The target is a DUF6099 family protein from Streptomyces sp.

Target sequence: MDAVPLIEDTRKALAHSKEAPEIVTEAWQAQALAEAVGIHLVMTGPVEVRVQAGALRETSGRACHSLRGSGQRADGARAARLTGIRDPLSALHGLGGLLNEAWGALVRVAV

Starting minibinder sequence: MSAEAREILRRAKRRFPEAGTPTGLRLARKTDRVLDDIDDDDDDDDDTELEAKIIAMLHFLRELRREAERILKRVRRR

Modelled complex:
């Protein structure tokens, strides 16, 4: 499955999440998608982005590992369905939006 | 709560006020309260654990947003 619909599905689920545990679940899913995008960009992306894509992969991997168990869903991790990135620009734009929305949702339940 | 988790929270506390915003300062104070609760080993309830997870996620999401933006800018320059 392409990255864009997976990111869109997570943004929708996050927008419908009202309570802190639900928001934490979708925020973990966002981190896992960041890792999957990072991996694919390291492997198949332009040479110019490989160092930065490697950094994204590493940071998101640490986040997912440190917080494992937080993103449990009945249908598993959405990132596991990622097979490719059709348009890196659209995927990165969507990922940035998702990460920003996860930040905002977590801030609202933290304060 | 592990020493690694405490270190993540201490880093988050230092980084949240960097913009000088009221939200950043509130997050730093919240992180202090959670760290105090964690340092008392007999205060291990589900609410404290959830709050620590939220703070750790905020720490990671801050860096991930920046990293994704850097990649996006490089893709656009091609």
């Amino acid at each position: 499955m392409d990255a864009v619909p997976l990111i869109e599905d997570t943004r929708k689920a996050l927008a419908h999440s009202k309570e802190a545990p639900e928001i934490v679940t979708e925020a973990w899913q966002a981190q896992a998608l960041a890792e999957a995008v990072g991996i694919h960009l390291v492997m198949t992306g332009p040479v110019e982005v490989r160092v930065q894509a490697g950094a994204l992969r590493e940071t998101s991997g640490r986040a997912c590992h440190s917080l494992r168990g937080s993103g449990q869903r009945a249908d598993g991790a959405r990132a596991a369905r990622l097979t490719g990135i059709r348009d890196p620009l659209s995927a990165l734009h969507g990922l940035g939006g998702l990460l920003n929305e996860a930040w905002g949702a977590l801030v609202r339940v933290a304060v | 709560m592990s020493a690694e988790a405490r270190e993540i929270l201490r880093r988050a506390k230092r980084r949240f006020p960097e913009a000088g915003t009221p939200t950043g300062l509130r997050l730093a104070r919240k992180t202090d309260r959670v760290l105090d609760d964690i340092d008392d080993d007999d205060d291990d309830d589900d609410d404290t654990e959830l709050e620590a997870k939220i703070i750790a996620m905020l720490h990671f999401l801050r860096e991930l947003r920046r990293e994704a933006e850097r990649i996006l800018k490089r893709v656009r320059r091609r």

All structures here were predicted, and every change in binding was computed from them rather than measured.

The first round made the binder mutation A68V, and the design ranked far better than the start. Alanine at this position on helix 3 had only grazed the target's L56, L92, L95 and L99, whereas valine packed against L56 and L95. Its two extra methyl groups probably filled spare room in this leucine-lined patch, burying more nonpolar surface. The A68V design became the reference, the running best on which further mutations were made and judged.

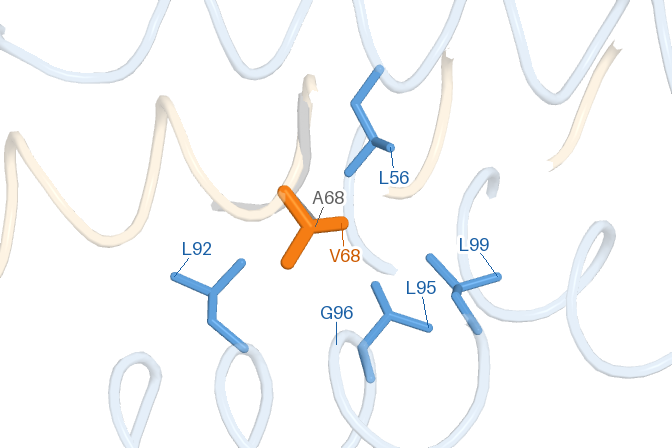
A68V, with the old side chain in gray, the new one in orange, and target residues L56, L92, L95, G96 and L99 in blue. The close-ups each come from a single predicted structure, whose polar contacts are dashed; the text counts only contacts that most of the models share.

Round 2 tried M57H on helix 3, and computed binding went down. The flexible methionine had lain against the target's V24, A27, W28, L67 and L106. Histidine lost V24 and W28 from that set, suggesting that its stiffer, more polar ring fitted the hydrophobic patch less well in this background. The mutation was dropped.

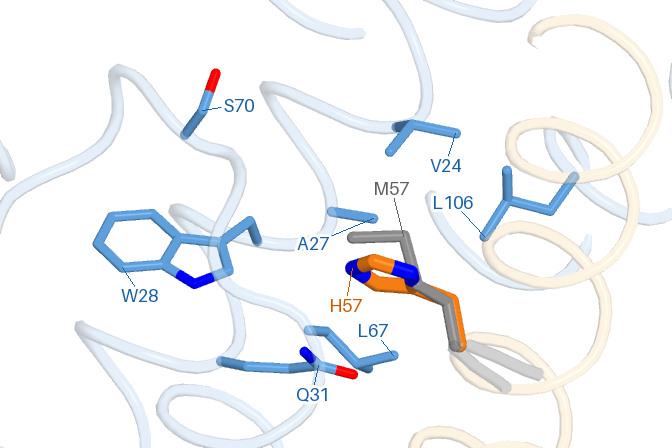
M57H among target residues including V24, A27, W28, L67 and L106.

In round 3, F16L on helix 1 ranked far worse than the reference. Phenylalanine had just reached the target's W103, while leucine made no lasting contact. On binder helix 2, L27 also lost W103, and T23 lost target V107. So light a direct contact hardly explains the penalty, and the aromatic ring may also have helped position the binder's helices. F16 stayed.

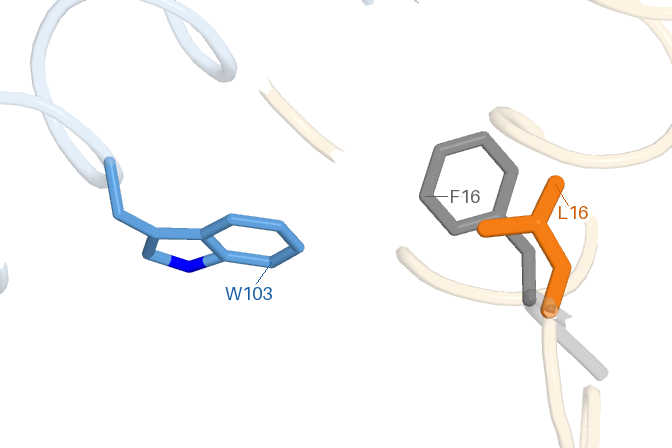
F16L beside target W103.

Round 4 introduced R62M on binder helix 3, which was predicted to be tolerated, with no real change. Methionine settled against the target's W103, which arginine had only brushed, but binder I54 lost target A110. The gain and loss may have offset each other, and the reference was kept.

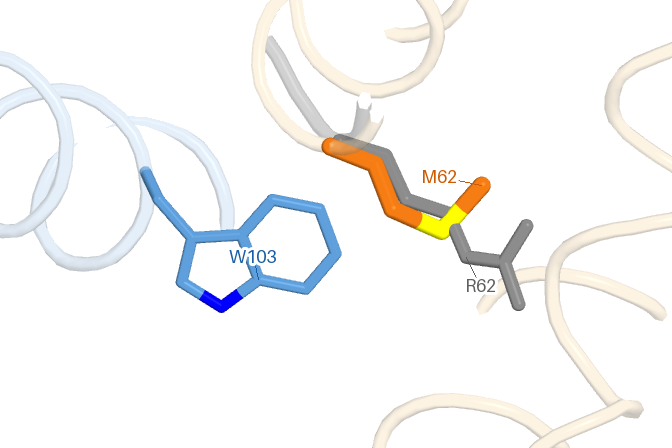
Binder mutation R62M next to target W103.

Round 5 combined M57H, F60G and L61I on helix 3 and underperformed badly in silico. The variant could not be placed on the target with confidence, so its contacts are unknown. In the reference, binder F60 had covered the target's R62, A63, S66 and L67, flanked by the hydrophobic contacts of M57 and L61. Glycine removes that ring and tends to destabilize helices, making it a plausible cause, though it was never tested alone. The set was discarded.

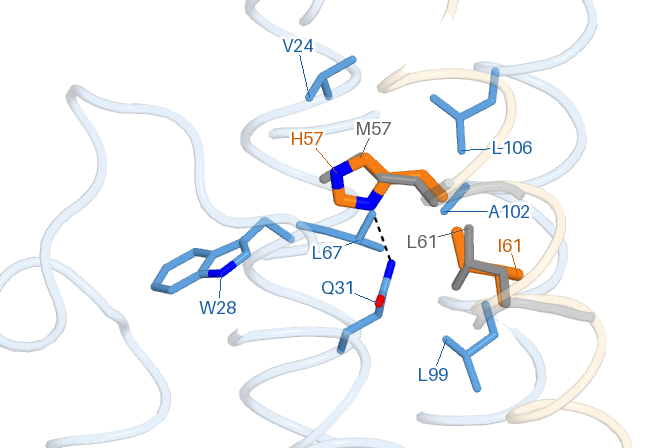
M57H and L61I with target residues including V24, W28, L99 and L106.

E51F, on helix 3, came in round 6 and was predicted to be highly damaging. Glutamate had no stable partner on the target, and phenylalanine merely skimmed target A110. Contacts shifted around it: binder L27 moved from the target's W103 to A110, while T23 and I54 lost target V107 and A110, respectively. The bulky ring may have disturbed existing packing while adding little of its own. E51 was retained.

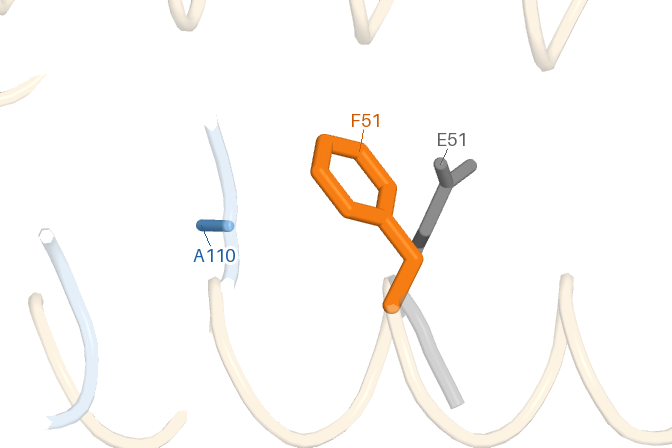
E51F near target A110.

Round 7 made K30Q on helix 2 with F60M and R74M on helix 3, and computed binding fell sharply. Glutamine lost the lysine's light touch on target A110. M60 held only target A63, where phenylalanine had also spanned R62, S66 and L67. M74 gained closer packing with the target's V49 and Q52. Either loss could have outweighed that gain, and none of the three was carried forward.

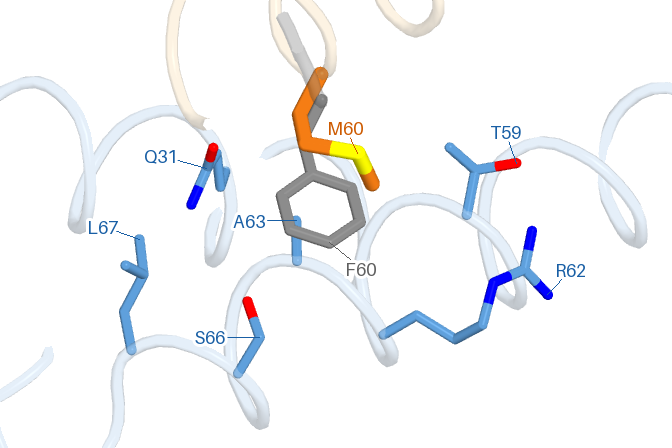
F60M with target residues including R62, A63, S66 and L67.

With R26Y on helix 2 and L64Y and E67R on helix 3, round 8 ranked far worse. No reliable binding arrangement emerged. Previously, binder R26 had rested on target V111, L64 had fitted against target Q31, T59 and S60, and E67 had hydrogen-bonded to T59. Tyrosine may have been too large for the leucine's space, and arginine reversed the charge at position 67, but the effects could not be separated. The reference stood.

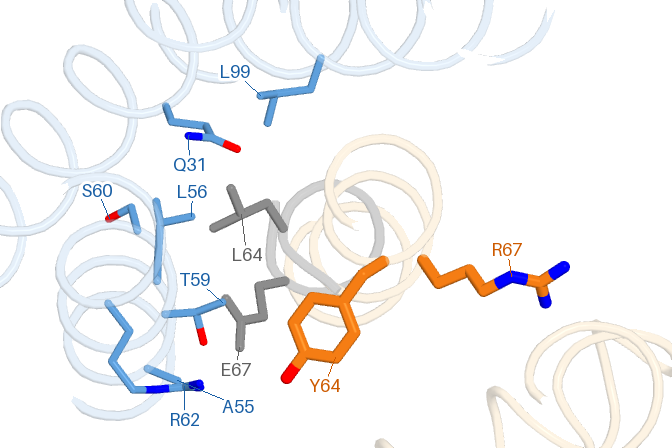
L64Y and E67R laid onto the earlier design's pose, with target residues including Q31, T59, S60 and R62.

Round 9 brought K53R, E63K and V75E to helix 3 and left computed binding about level. R53 leaned on the target's V24 instead of L67. K63 kept the contact with target T59, although it put a positive charge near the target's R62. Position 75 stayed loosely engaged as either valine or glutamate. These positions seemed fairly permissive, but the set was not adopted.

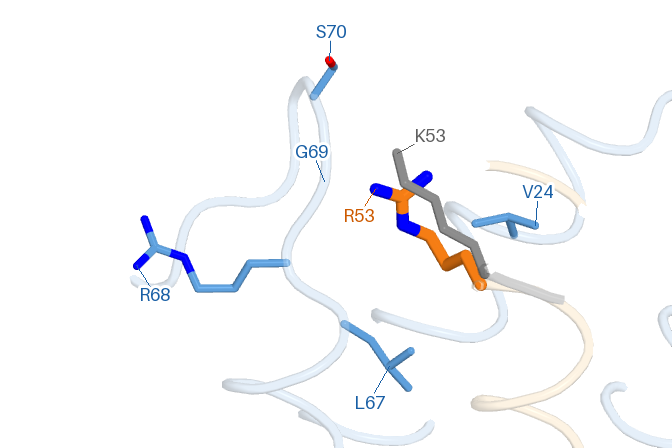
K53R with target V24, L67, R68, G69 and S70.

Round 10 joined M57H, L61I and R65Q on helix 3, and the variant outperformed the reference in silico. H57 lay against the target's A27, W28, L67 and L106, keeping the W28 contact it had lacked as a lone mutation. I61 held target L99 and W103 while trading A102 for Q31. Q65 gave up W103 but preserved the L99 contact and the hydrogen bond to target N100. Elsewhere, binder I54, A56 and L64 picked up target V109, L67 and L99, respectively, although K53, F60 and E63 lost some packing.

Since M57H alone had ranked worse, the benefit presumably came from its companions or from the combination, perhaps through a small change in how the helix was seated. All three joined A68V in the new reference.

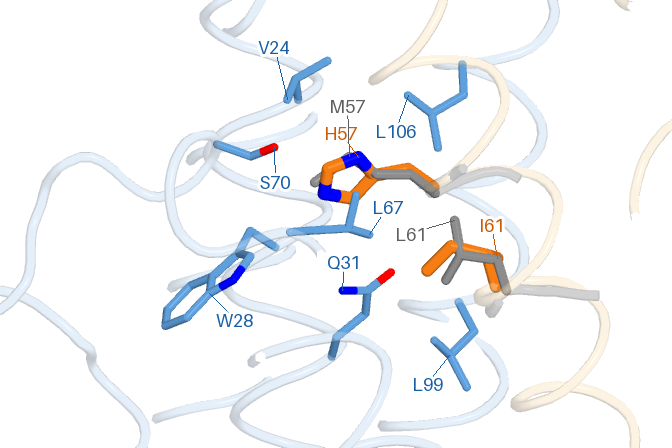
M57H and L61I with target residues including W28, Q31, L67, L99 and L106.

In round 11, R74E, R77A and R78L at the binder's C-terminal end ranked about the same as this reference. E74 lost the arginine's packing against target Q52. In the tail, position 77 remained out of contact, and L78 reached the target's P46 and E48. Packing from a probably mobile tail may be worth little, or may just have balanced the loss. The mutations were not kept.

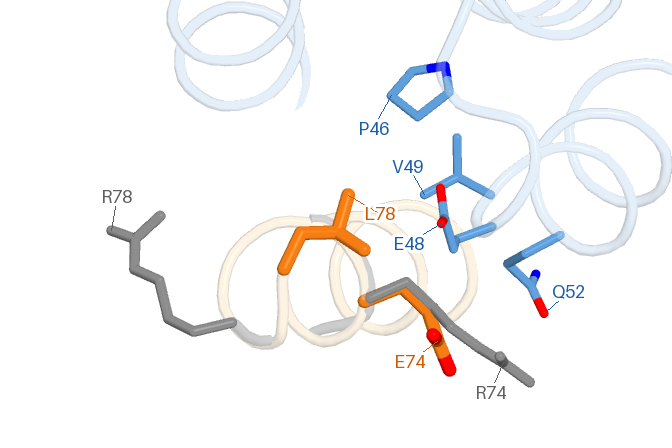
R74E and R78L with target P46, E48, V49 and Q52.

Round 12 tested H57M, E67N and R76K on helix 3, a set predicted to be neutral. Methionine regained target V24, N67 hydrogen-bonded to the backbone of target A55, and K76 brushed target H93 as arginine had. Binder I54 and A56, however, lost target V109 and L67. The result suggested that histidine was not essential at position 57, though the reference remained unchanged.

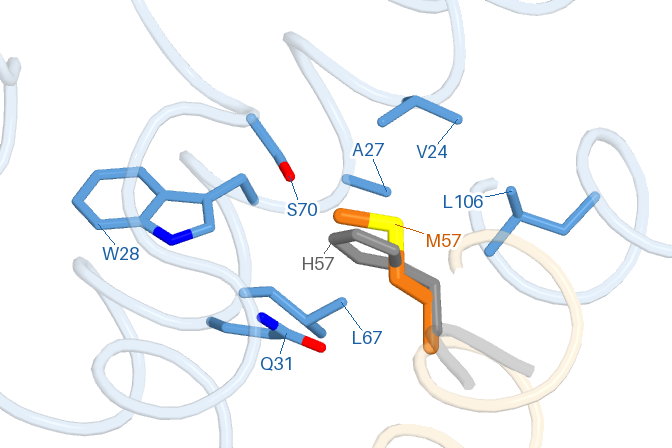
H57M among target residues including V24, A27, W28, L67 and L106.

Round 13 made K13R on helix 1, and computed binding hardly moved. Neither side chain engaged the target consistently, and the swap preserved the positive charge, which probably explains the lack of effect. Lysine stayed.

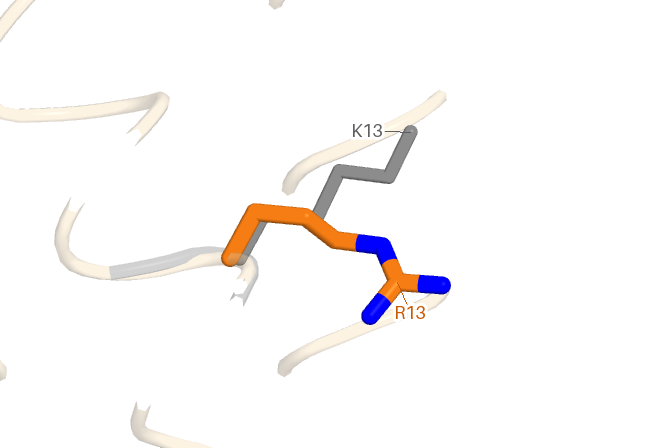
K13R, with no target residue near enough to draw.

F16V, on the same helix, followed in round 14 and underperformed by a wide margin in silico. In this reference, phenylalanine sat against the target's W103, which valine did not reach. With leucine and valine both faring poorly, the position appeared to need the size or flat face of an aromatic ring, beyond hydrophobicity alone. F16 was again retained.

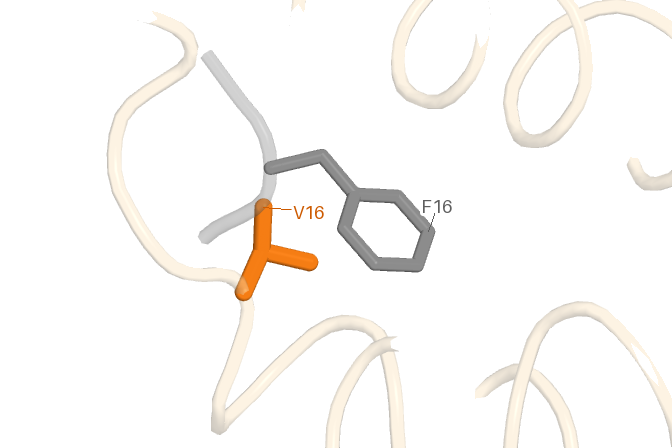
F16V, with the old binder laid onto the new pose and no target residue near enough to draw.

Round 15 placed L50F near the beginning of helix 3, and the ranking was essentially unchanged. Leucine had contacted the target's P21, and phenylalanine extended that to A20 and V24. Meanwhile, binder H57 lost target W28 and A56 lost target L67. The larger ring seemed to redistribute packing without improving it, and it was not adopted.

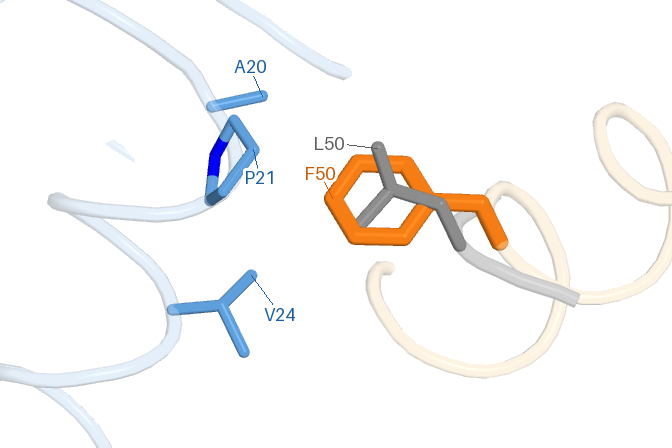
L50F with target A20, P21 and V24.

In round 16, A56Q on helix 3 sent computed binding steeply down. Both side chains touched the target's L67. With glutamine, binder I54 and L58 lost target V109 and V107, even as H57 gained a hydrogen bond to target Q31. These mixed changes do not clearly explain the size of the drop, though a longer side chain may have nudged the helix out of position. Alanine stayed.

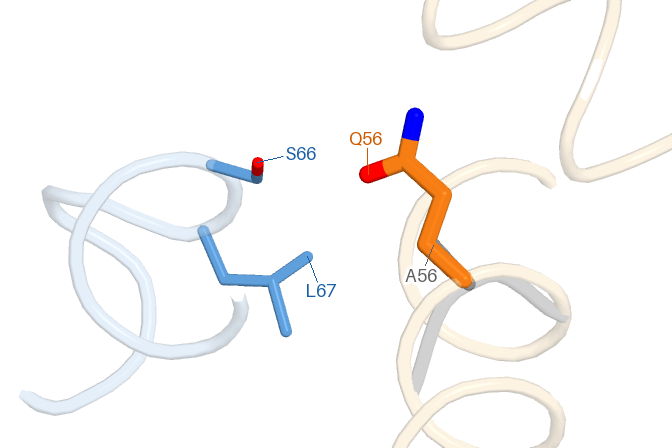
A56Q beside target S66 and L67.

Round 17 tested K30Q alone on helix 2, and it ranked far worse. As in round 7, lysine's slight contact with target A110 disappeared, and binder T23 lost target V107. Lysine may have helped hold helix 2 against this edge of the site, although the contacts account only weakly for so large an effect. The mutation was rejected.

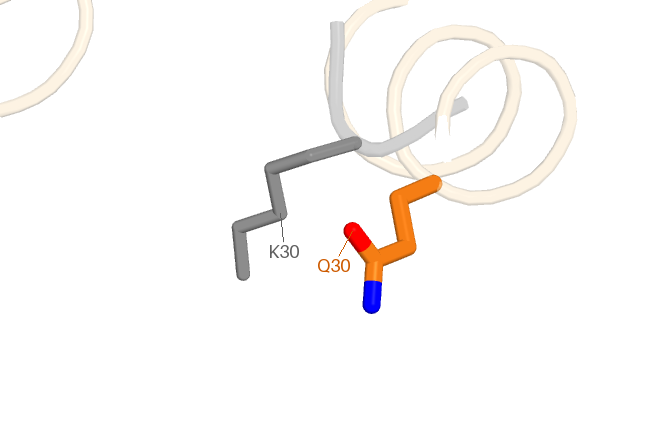
K30Q, with the old binder laid onto the new pose and no target residue close enough to show.

Round 18 combined K30L on helix 2 with R62Q and Q65R on helix 3, and the set was predicted to be tolerated, without gain. L30 packed against target A110, and Q62 kept target W103. R65 maintained the hydrogen bond to target N100 while also reaching W103. In this combination, position 30 did not need a positive charge, which hints that lysine's hydrocarbon stretch was its useful part. The reference was kept.

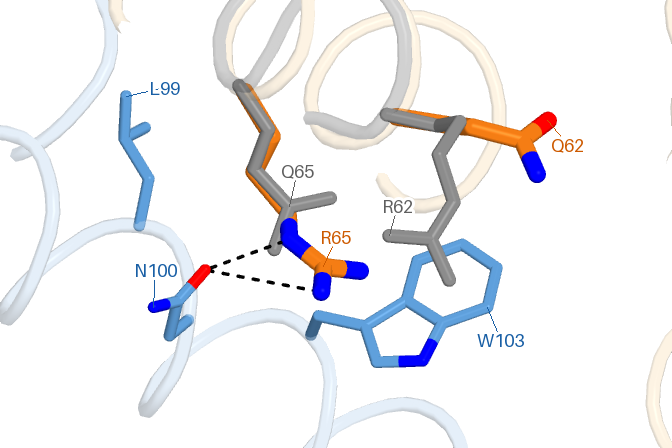
Q65R and R62Q with target L99, N100 and W103.

Round 19 introduced E63H, R74I and V75P on helix 3 and performed on a par with the reference in silico. Position 63 still only grazed target T59, I74 shifted from the target's Q52 to E48 and V49, and P75 made just a glancing contact. Proline usually disrupts a helix, but so near the end it probably had little to disturb. These mutations were not carried forward.

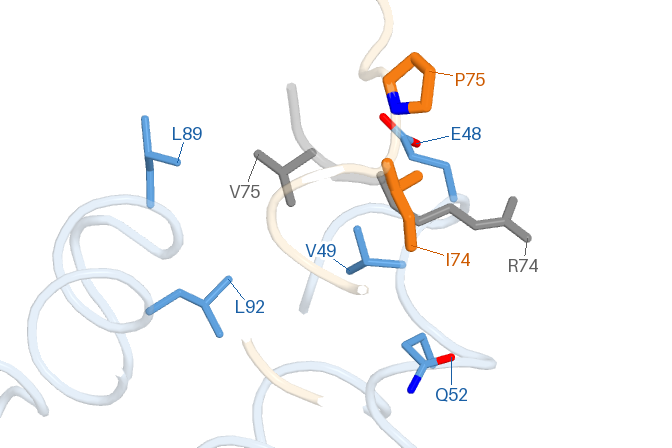
R74I and V75P with target E48, V49, Q52, L89 and L92.

The best design overall was the one from round 10, carrying M57H, L61I, R65Q and A68V. It ranked far better than the start, and its interface was predicted with confidence.

Final sequence: MSAEAREILRRAKRRFPEAGTPTGLRLARKTDRVLDDIDDDDDDDDDTELEAKIIAHLHFIRELQREVERILKRVRRR

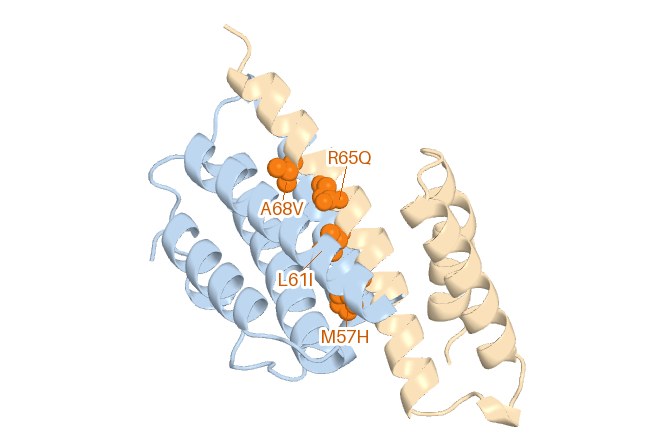
The whole final complex, with the target in pale blue, the binder in pale orange and the side chains that differ from the start as orange spheres.

Against this target, the predictions favor a binder whose helix 3 presents a long, mostly hydrophobic face, built from I54, L58, F60, I61, L64, V68, I71 and L72. The clearest preference is for valine over alanine at position 68, facing the leucines around target L95. Binder position 57 can be methionine or, alongside I61 and Q65, histidine, and position 65 can be glutamine or arginine, each hydrogen-bonding to target N100. On the supporting helices, the predictions favor an aromatic F16 near target W103 and a side chain at position 30 that reaches target A110, either lysine or, in the one combination tested, leucine.

They disfavor smaller aliphatic residues at binder position 16, glutamine at 30 or 56, and phenylalanine at 51. Replacing F60 or enlarging L64 also looks risky, though both were tried only in combinations. Positions 13, 50, 53, 62, 63 and 74 to 78 accepted the substitutions tried, but offered no gain in predicted binding.